The target was an acylphosphatase from Lactobacillaceae.

Target sequence: MRAVTLQASGRVQGVGFRWATKVAADKCGVNGIVRNLMDGSVFIEAEGEDQRVQVFIDVIKQSPTDFGKVNKLIVNDVEPQNYHNFRITN

Starting nanobody (VHH) sequence: EVQLVESGGGLVKPGGSLRLSCAASGRTFIIKGMAWFRQAPGKEREFVSAINRGGSTKYADSVKGRFTISRDNAKNSLYLQMNSLRAEDTAVYYCAASRYLLPSVIEELYDYWGQGTLVTVSS

Folding the sequences together gives this model.
Amino acid sequence: MRAVTLQASGRVQGVGFRWATKVAADKCGVNGIVRNLMDGSVFIEAEGEDQRVQVFIDVIKQSPTDFGKVNKLIVNDVEPQNYHNFRITN
Amino acid sequence: EVQLVESGGGLVKPGGSLRLSCAASGRTFIIKGMAWFRQAPGKEREFVSAINRGGSTKYADSVKGRFTISRDNAKNSLYLQMNSLRAEDTAVYYCAASRYLLPSVIEELYDYWGQGTLVTVSS
Repeated sequence: MRAVTLQASGRVQGVGFRWATKVAADKCGVNGIVRNLMDGSVFIEAEGEDQRVQVFIDVIKQSPTDFGKVNKLIVNDVEPQNYHNFRITN
Repeated sequence: EVQLVESGGGLVKPGGSLRLSCAASGRTFIIKGMAWFRQAPGKEREFVSAINRGGSTKYADSVKGRFTISRDNAKNSLYLQMNSLRAEDTAVYYCAASRYLLPSVIEELYDYWGQGTLVTVSS
């Protein structure tokens, strides 16, 4: 079990990034949330099996949609929240 | 859509070599990553090798050093050079393509699949 937060900066709001993040999370088999932040970045919580979480991080780093671009990604390991699905919250 | 067609499978003796090809057609501009998977009789489909548009590769441990994946972006083609073949390599080999850039072992990240080409390694 590994849990992370991600903060993605770049062209990540208004381009379908949160939806594409949810699709990628569901395909990778990770749980958590994604939401927009006031500063124009996107915040993600993701947890699951170690390898699946790492694949998910790599997908986000390269942007899960062609319409977005991630210029910076901050990754922090955190304690699991025990999410049961992956949701868009705001 | 994207269509993938494999070729190059066949019967070969242990220690032999084969080269598999996969031709992609249709909306190929959306493809960022491609991979080979294989399924032996009675087993689950397993990852063999992947390559992304930028040339980054990944190999299953069981084939590392014997198989080489490559792609020709201009021809939208994927290749697998298989050397030092073993009976355990007998399987249907599938070409797969993904909208995601990274090489990945996770089947669910591949949106498009070929019909497969049979490789039989037998005395």

All structures and binding outcomes described here were predicted by computation, and none was measured.

## Variant 1: R99I

R99I, in the binder's CDR3 loop (numbered sequentially along the chain), was predicted to improve binding over the starting design. Arg99 had placed a positive charge near the target's Lys27, whereas isoleucine only grazed that lysine, so relief of repulsion was a plausible cause. The binder's Tyr100 also gained contact with target Ala24. This variant became the reference, the best design so far and the basis for further mutations.

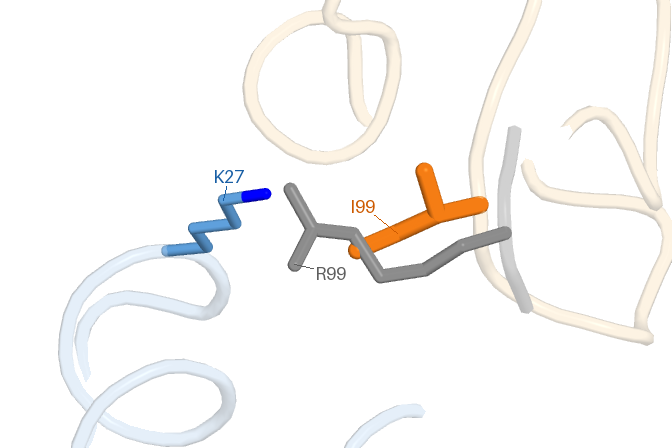
R99I beside target Lys27, with the old side chain in gray, the new one in orange and the target in blue. Dashes in these pictures mark polar contacts in a single prediction; a bond that most other predictions lack is treated as absent in the text.

## Variant 2: I99D

I99D was predicted to impair binding severely. An aspartate might seem a natural partner for target Lys27, which Ile99 had only brushed, but no reliable complex emerged. Charge alone therefore seemed a poor guide to this position, and Ile99 stayed.

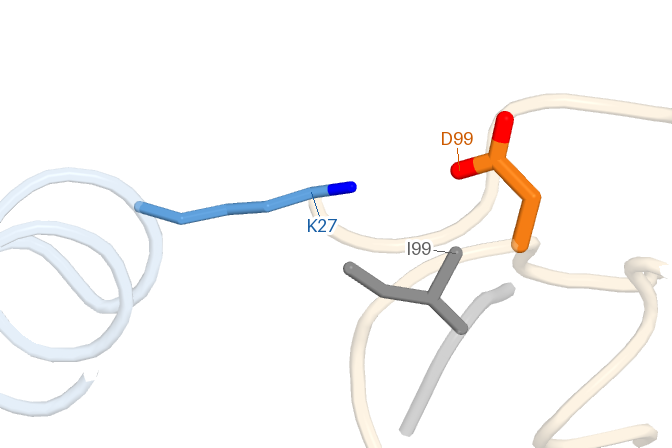
I99D next to the target's Lys27.

## Variant 3: Y100F/L102W

Together, Y100F/L102W were predicted to impair binding greatly. In the reference, Tyr100 lay against target Ala24, Lys27 and Val59, and Leu102 against target Asp58 and Val59. The variant could not be placed with confidence. Either the missing hydroxyl or the bulky tryptophan could have been responsible, and neither mutation was kept.

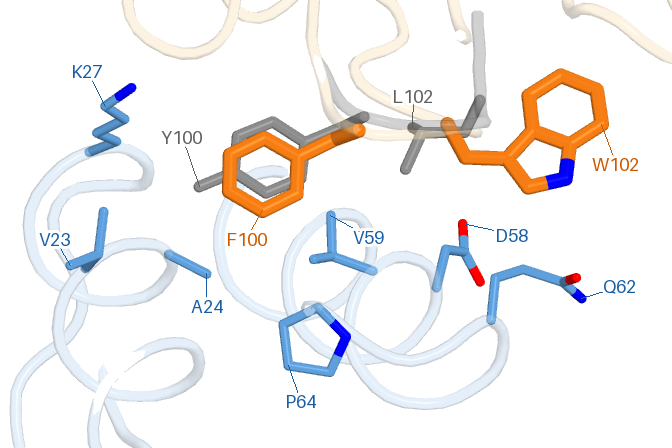
Y100F/L102W among target residues including Ala24, Lys27, Asp58 and Val59.

## Variant 4: I99Y/I106W

The prediction for I99Y/I106W was impaired binding. Tyr99 skimmed target Lys27 much as isoleucine had. Ile106 had rested on target Arg52 and Val55, but tryptophan retained only Val55, and the binder shifted. Its Tyr100 lost its target contacts, while its Leu101 reached target Val23 and Ala24 and its Lys58 hydrogen-bonded to target Gln62. These gains apparently did not make up for the losses, and the reference stood.

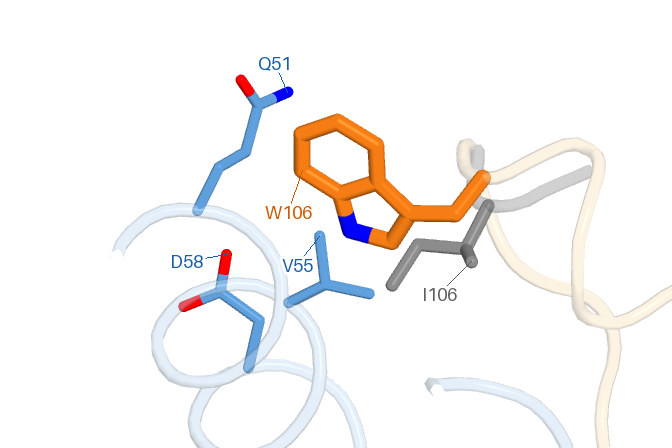
I106W near target Gln51, Val55 and Asp58, with the old binder superimposed on the new pose.

## Variant 5: Y100L

On its own, Y100L was predicted to impair binding sharply and was dropped. Tyrosine had spanned target Ala24, Lys27 and Val59, and with leucine there was no dependable binding arrangement. This suggested that hydrophobicity was not enough, and that the site favored the broad, flat face of an aromatic ring.

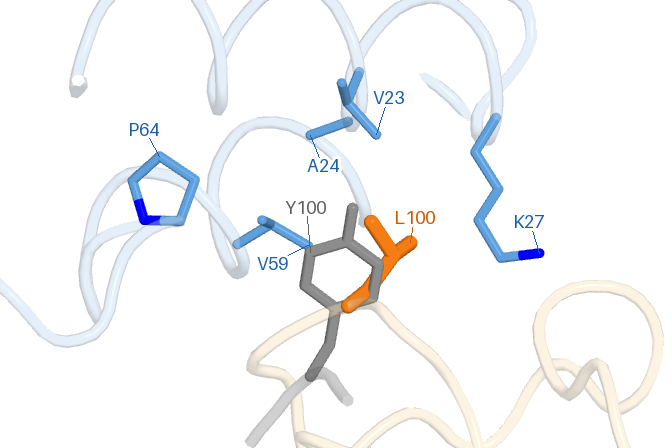
Y100L with target Val23, Ala24, Lys27, Val59 and Pro64.

## Variant 6: L102Y/E108Y

L102Y/E108Y heavily impaired predicted binding. The reference had Leu102 against target Asp58 and Val59, and Glu108 in a salt bridge with target Arg52. The variant's placement was uncertain, so crowding at binder position 102 and loss of the charge pair both remained possible explanations. Both mutations were set aside.

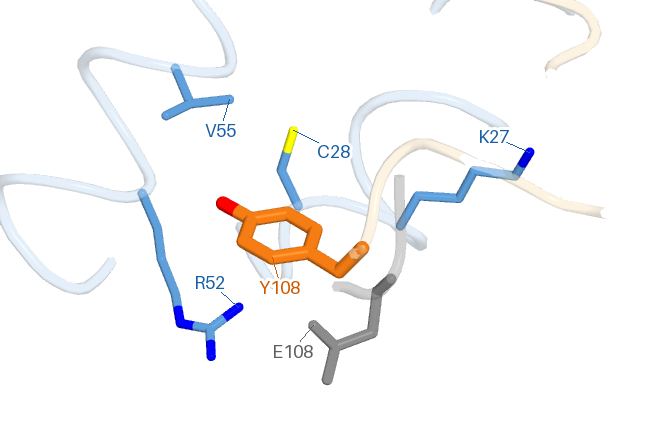
E108Y near target Lys27, Cys28, Arg52 and Val55.

## Variant 7: I99E/Y100Q

With I99E/Y100Q, binding was predicted to be far weaker. Polar side chains replaced both the isoleucine beside target Lys27 and the ring covering target Ala24, Lys27 and Val59, and no convincing complex resulted. This echoed I99D and Y100L, although the two effects could not be separated here. The reference was unchanged.

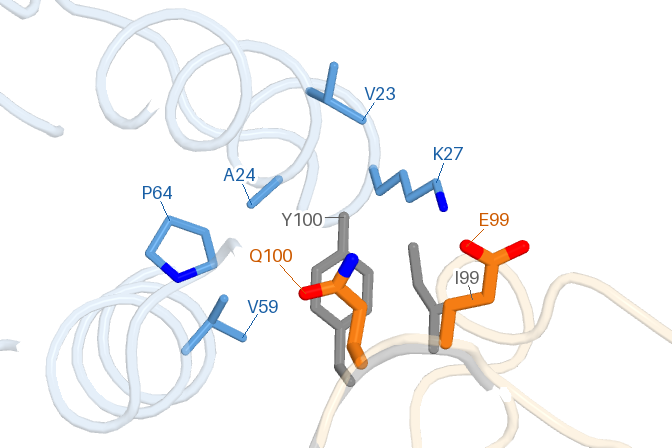
I99E/Y100Q overlaid on the earlier design's pose, near target residues including Ala24, Lys27 and Val59.

## Variant 8: L102V/V105S

L102V/V105S was predicted to improve binding. The smaller Val102 still reached target Asp58 and Val59, while Ser105 had no consistent partner where valine had grazed target Gln51. Elsewhere, the binder's Leu101 settled against target Gln62 and its Glu108 against target Lys27, though its Leu109 left target Cys28. Smaller side chains may have let the loop sit more comfortably, but neither mutation could be credited alone. The pair entered the reference.

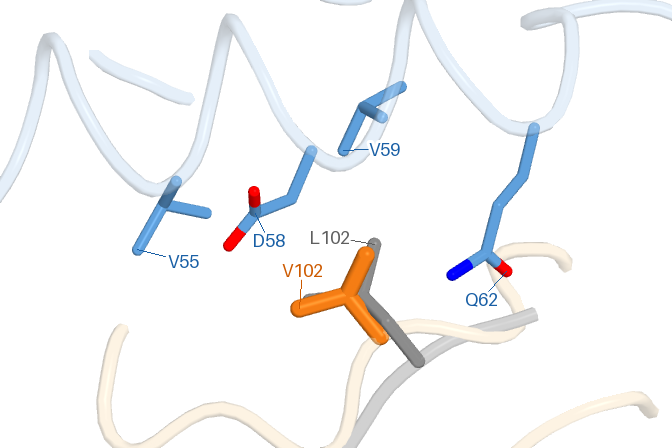
L102V with target Val55, Asp58, Val59 and Gln62.

## Variant 9: I99T/L109N

A large impairment of binding was predicted for I99T/L109N. Both mutations put polar groups near target Lys27, which Leu109 had leaned on and Ile99 had lightly touched. Lysine has a long hydrocarbon stem that may favor nonpolar neighbors, but there was no trustworthy pose in which to check this. The variant was discarded.

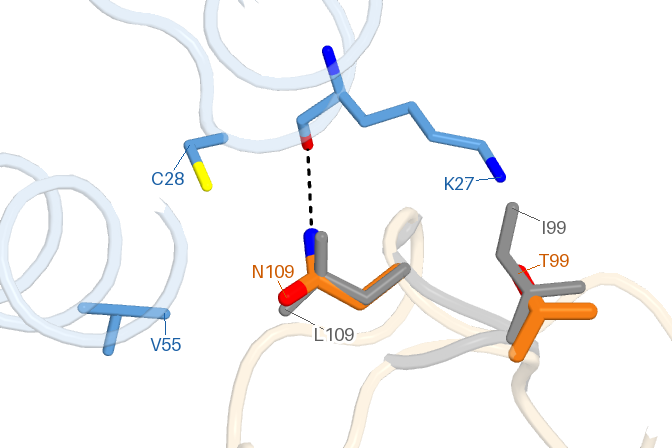
I99T/L109N near target Lys27, Cys28 and Val55.

## Variant 10: L101N

The single mutation L101N was predicted to improve binding and was carried forward. Asparagine made less contact with target Gln62 than leucine had, yet the binder's Tyr100 gained target Pro64 and its Leu109 regained target Cys28. The benefit may thus have been indirect, arising from better seating of the rest of the loop.

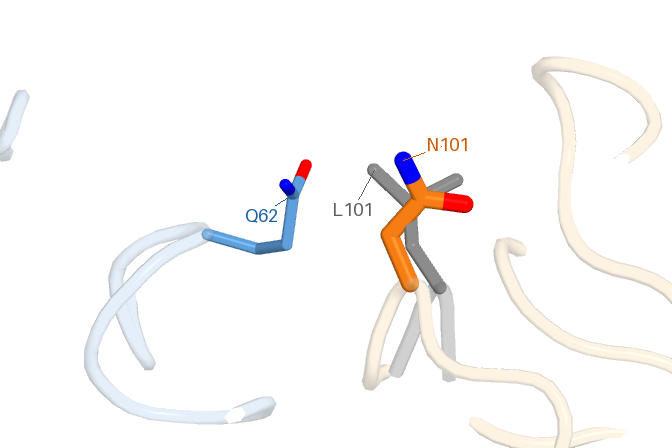
L101N beside the target's Gln62.

## Variant 11: Y100D

Y100D was predicted to impair binding drastically. Tyr100 had by now covered target Ala24, Lys27, Val59 and Pro64, and with aspartate the binder found no well-defined position. A short, charged side chain was probably a poor match for this largely nonpolar patch, since burying a carboxylate costs it favorable contacts with water. The reference kept tyrosine.

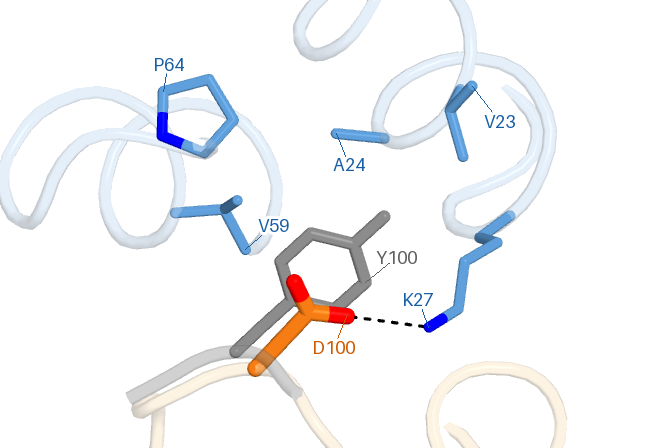
Y100D among target Val23, Ala24, Lys27, Val59 and Pro64.

## Variant 12: Y100F/S105Y

Predicted binding improved with Y100F/S105Y, which became the reference. Phe100 preserved all of tyrosine's contacts, so these did not require the hydroxyl. Ser105 had hydrogen-bonded to target Gln51 in the previous reference, whereas Tyr105 lay across target Gln51 and Val55. The binder's Ile106 also gained target Cys28. Neither mutation was isolated, but the tolerance of Phe100 pointed to L102W as the likelier problem in variant 3.

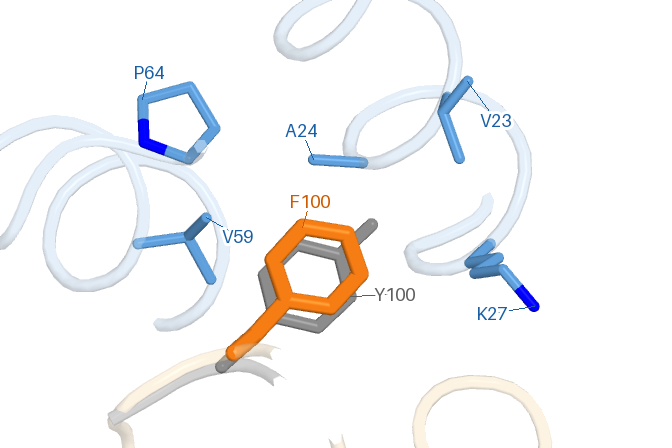
Y100F with target Val23, Ala24, Lys27, Val59 and Pro64.

## Variant 13: S104A/Y105S

S104A/Y105S was predicted to impair binding and was not retained. Binder position 104 only skimmed target Val55 with either side chain. Ser105 recovered its hydrogen bond to target Gln51 but gave up the ring's contact with Gln51 and Val55. The binder's Glu108 also lost target Lys27, and its Leu109 lost target Cys28. Removal of the ring seemed the likelier cause, although S104A could have contributed.

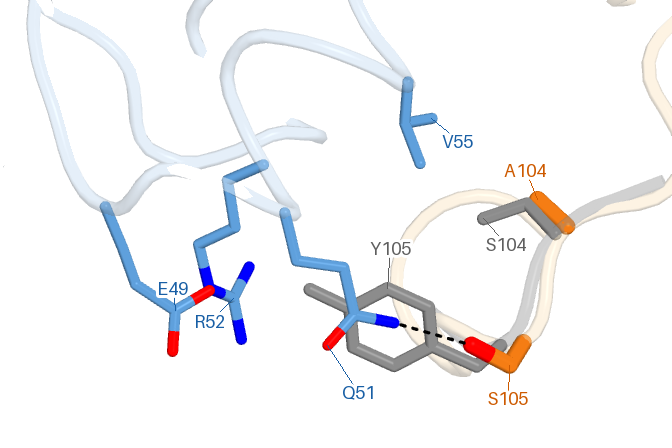
S104A/Y105S near target Glu49, Gln51, Arg52 and Val55.

## Variant 14: Y105H

By itself, Y105H was predicted to impair binding. Histidine hydrogen-bonded to target Gln51 instead of covering Gln51 and Val55, and the binder's Glu108 again came away from target Lys27. As with serine, a hydrogen bond appeared to be worth less here than tyrosine's packing, and Tyr105 remained.

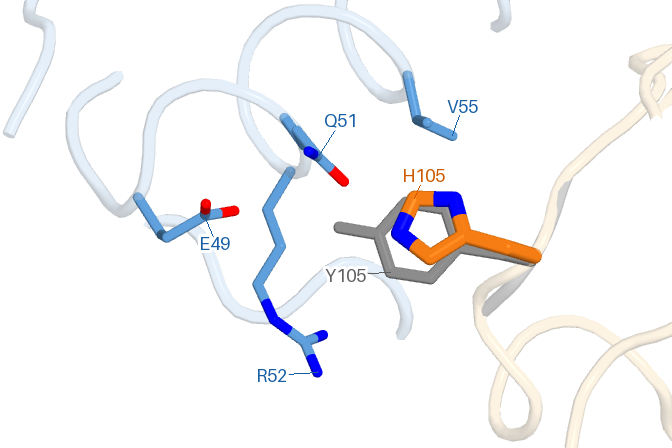
Y105H beside target Glu49, Gln51, Arg52 and Val55.

## Variant 15: V102Q/E108N

V102Q/E108N was predicted to impair binding strongly. Gln102 kept valine's contacts with target Asp58 and Val59 and added a hydrogen bond to target Gln62, as did the backbone of the binder's Asn101. Asn108 stayed against target Lys27 and hydrogen-bonded to its backbone. These contacts did not explain the loss, a reminder that extra hydrogen bonds need not mean better predicted binding. The reference held.

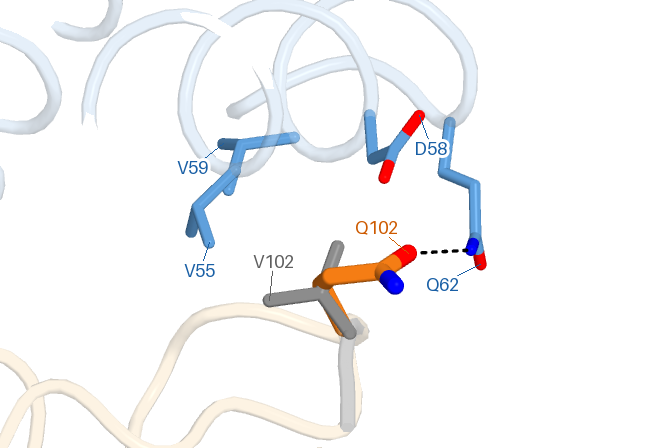
V102Q with target Val55, Asp58, Val59 and Gln62.

## Variant 16: V102W/D111Q

For V102W/D111Q, the prediction was severely impaired binding. Val102 had fitted against target Asp58 and Val59, and Asp111 had formed a salt bridge with target Lys27. The variant gave no credible complex and was rejected. Excess bulk would fit the earlier aromatic substitutions at binder position 102, but the lost charge could also have mattered.

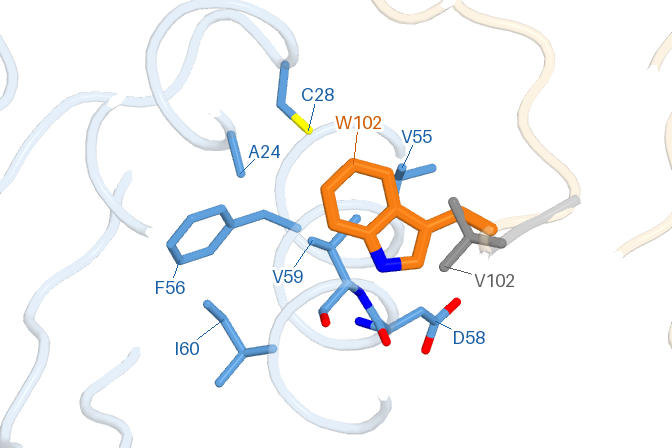
V102W overlaid on the earlier design's pose, near target residues including Val55, Asp58 and Val59.

## Variant 17: I106W

I106W alone was predicted to impair binding by a wide margin. Tryptophan touched the same target residues as isoleucine, Cys28, Arg52 and Val55, but the surrounding contacts changed. The binder's Phe100 traded target Pro64 for Val23, and its Tyr105 lost target Val55, which its Leu109 gained. Its Glu108 left target Lys27 for a salt bridge with target Arg52. The larger ring probably disturbed the loop's fit, and Ile106 was retained.

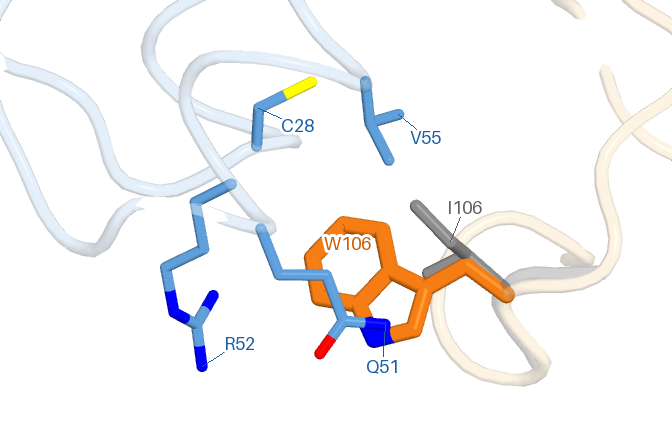
I106W near target Cys28, Gln51, Arg52 and Val55, with the old binder superimposed on the new pose.

## The final design

The best design was variant 12, which carried R99I/Y100F/L101N/L102V/V105Y and was predicted to bind far better than the start.

Final sequence: EVQLVESGGGLVKPGGSLRLSCAASGRTFIIKGMAWFRQAPGKEREFVSAINRGGSTKYADSVKGRFTISRDNAKNSLYLQMNSLRAEDTAVYYCAASIFNVPSYIEELYDYWGQGTLVTVSS

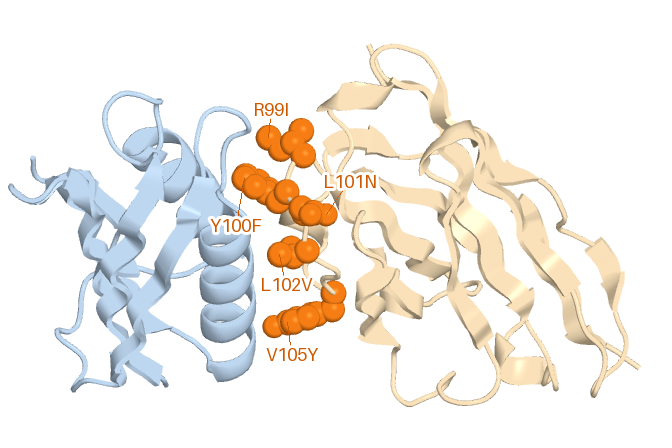
The final complex, with the target in pale blue, the binder in pale orange and side chains that differ from the start as orange spheres.

## What the predictions favored

The predictions favored a CDR3 loop fitted closely against the target's helices. Binder position 100 did best with an aromatic ring, phenylalanine or tyrosine, over target Ala24, Lys27, Val59 and Pro64, and position 105 with tyrosine across target Gln51 and Val55. Aliphatic side chains filled out this surface: Val102 on target Asp58 and Val59, Ile106 on target Cys28, Arg52 and Val55, and Leu109 on target Lys27 and Cys28.

Around that core, isoleucine was preferred at binder position 99 and asparagine at 101, where it hydrogen-bonded to target Gln62 in the final model. The binder also kept Glu108 against target Lys27, and salt bridges from its Asp111 to target Lys27 and from its CDR1 Lys32 to target Asp66, though none of these was tested alone.

The predictions argued against either charge at binder position 99, loss of the ring at 100, exchanging packing for a hydrogen bond at 105, and tryptophan at 106. Large or polar side chains at 102 and replacements of Glu108, Leu109 or Asp111 were also disfavored, with less certainty because each was tried only alongside another mutation.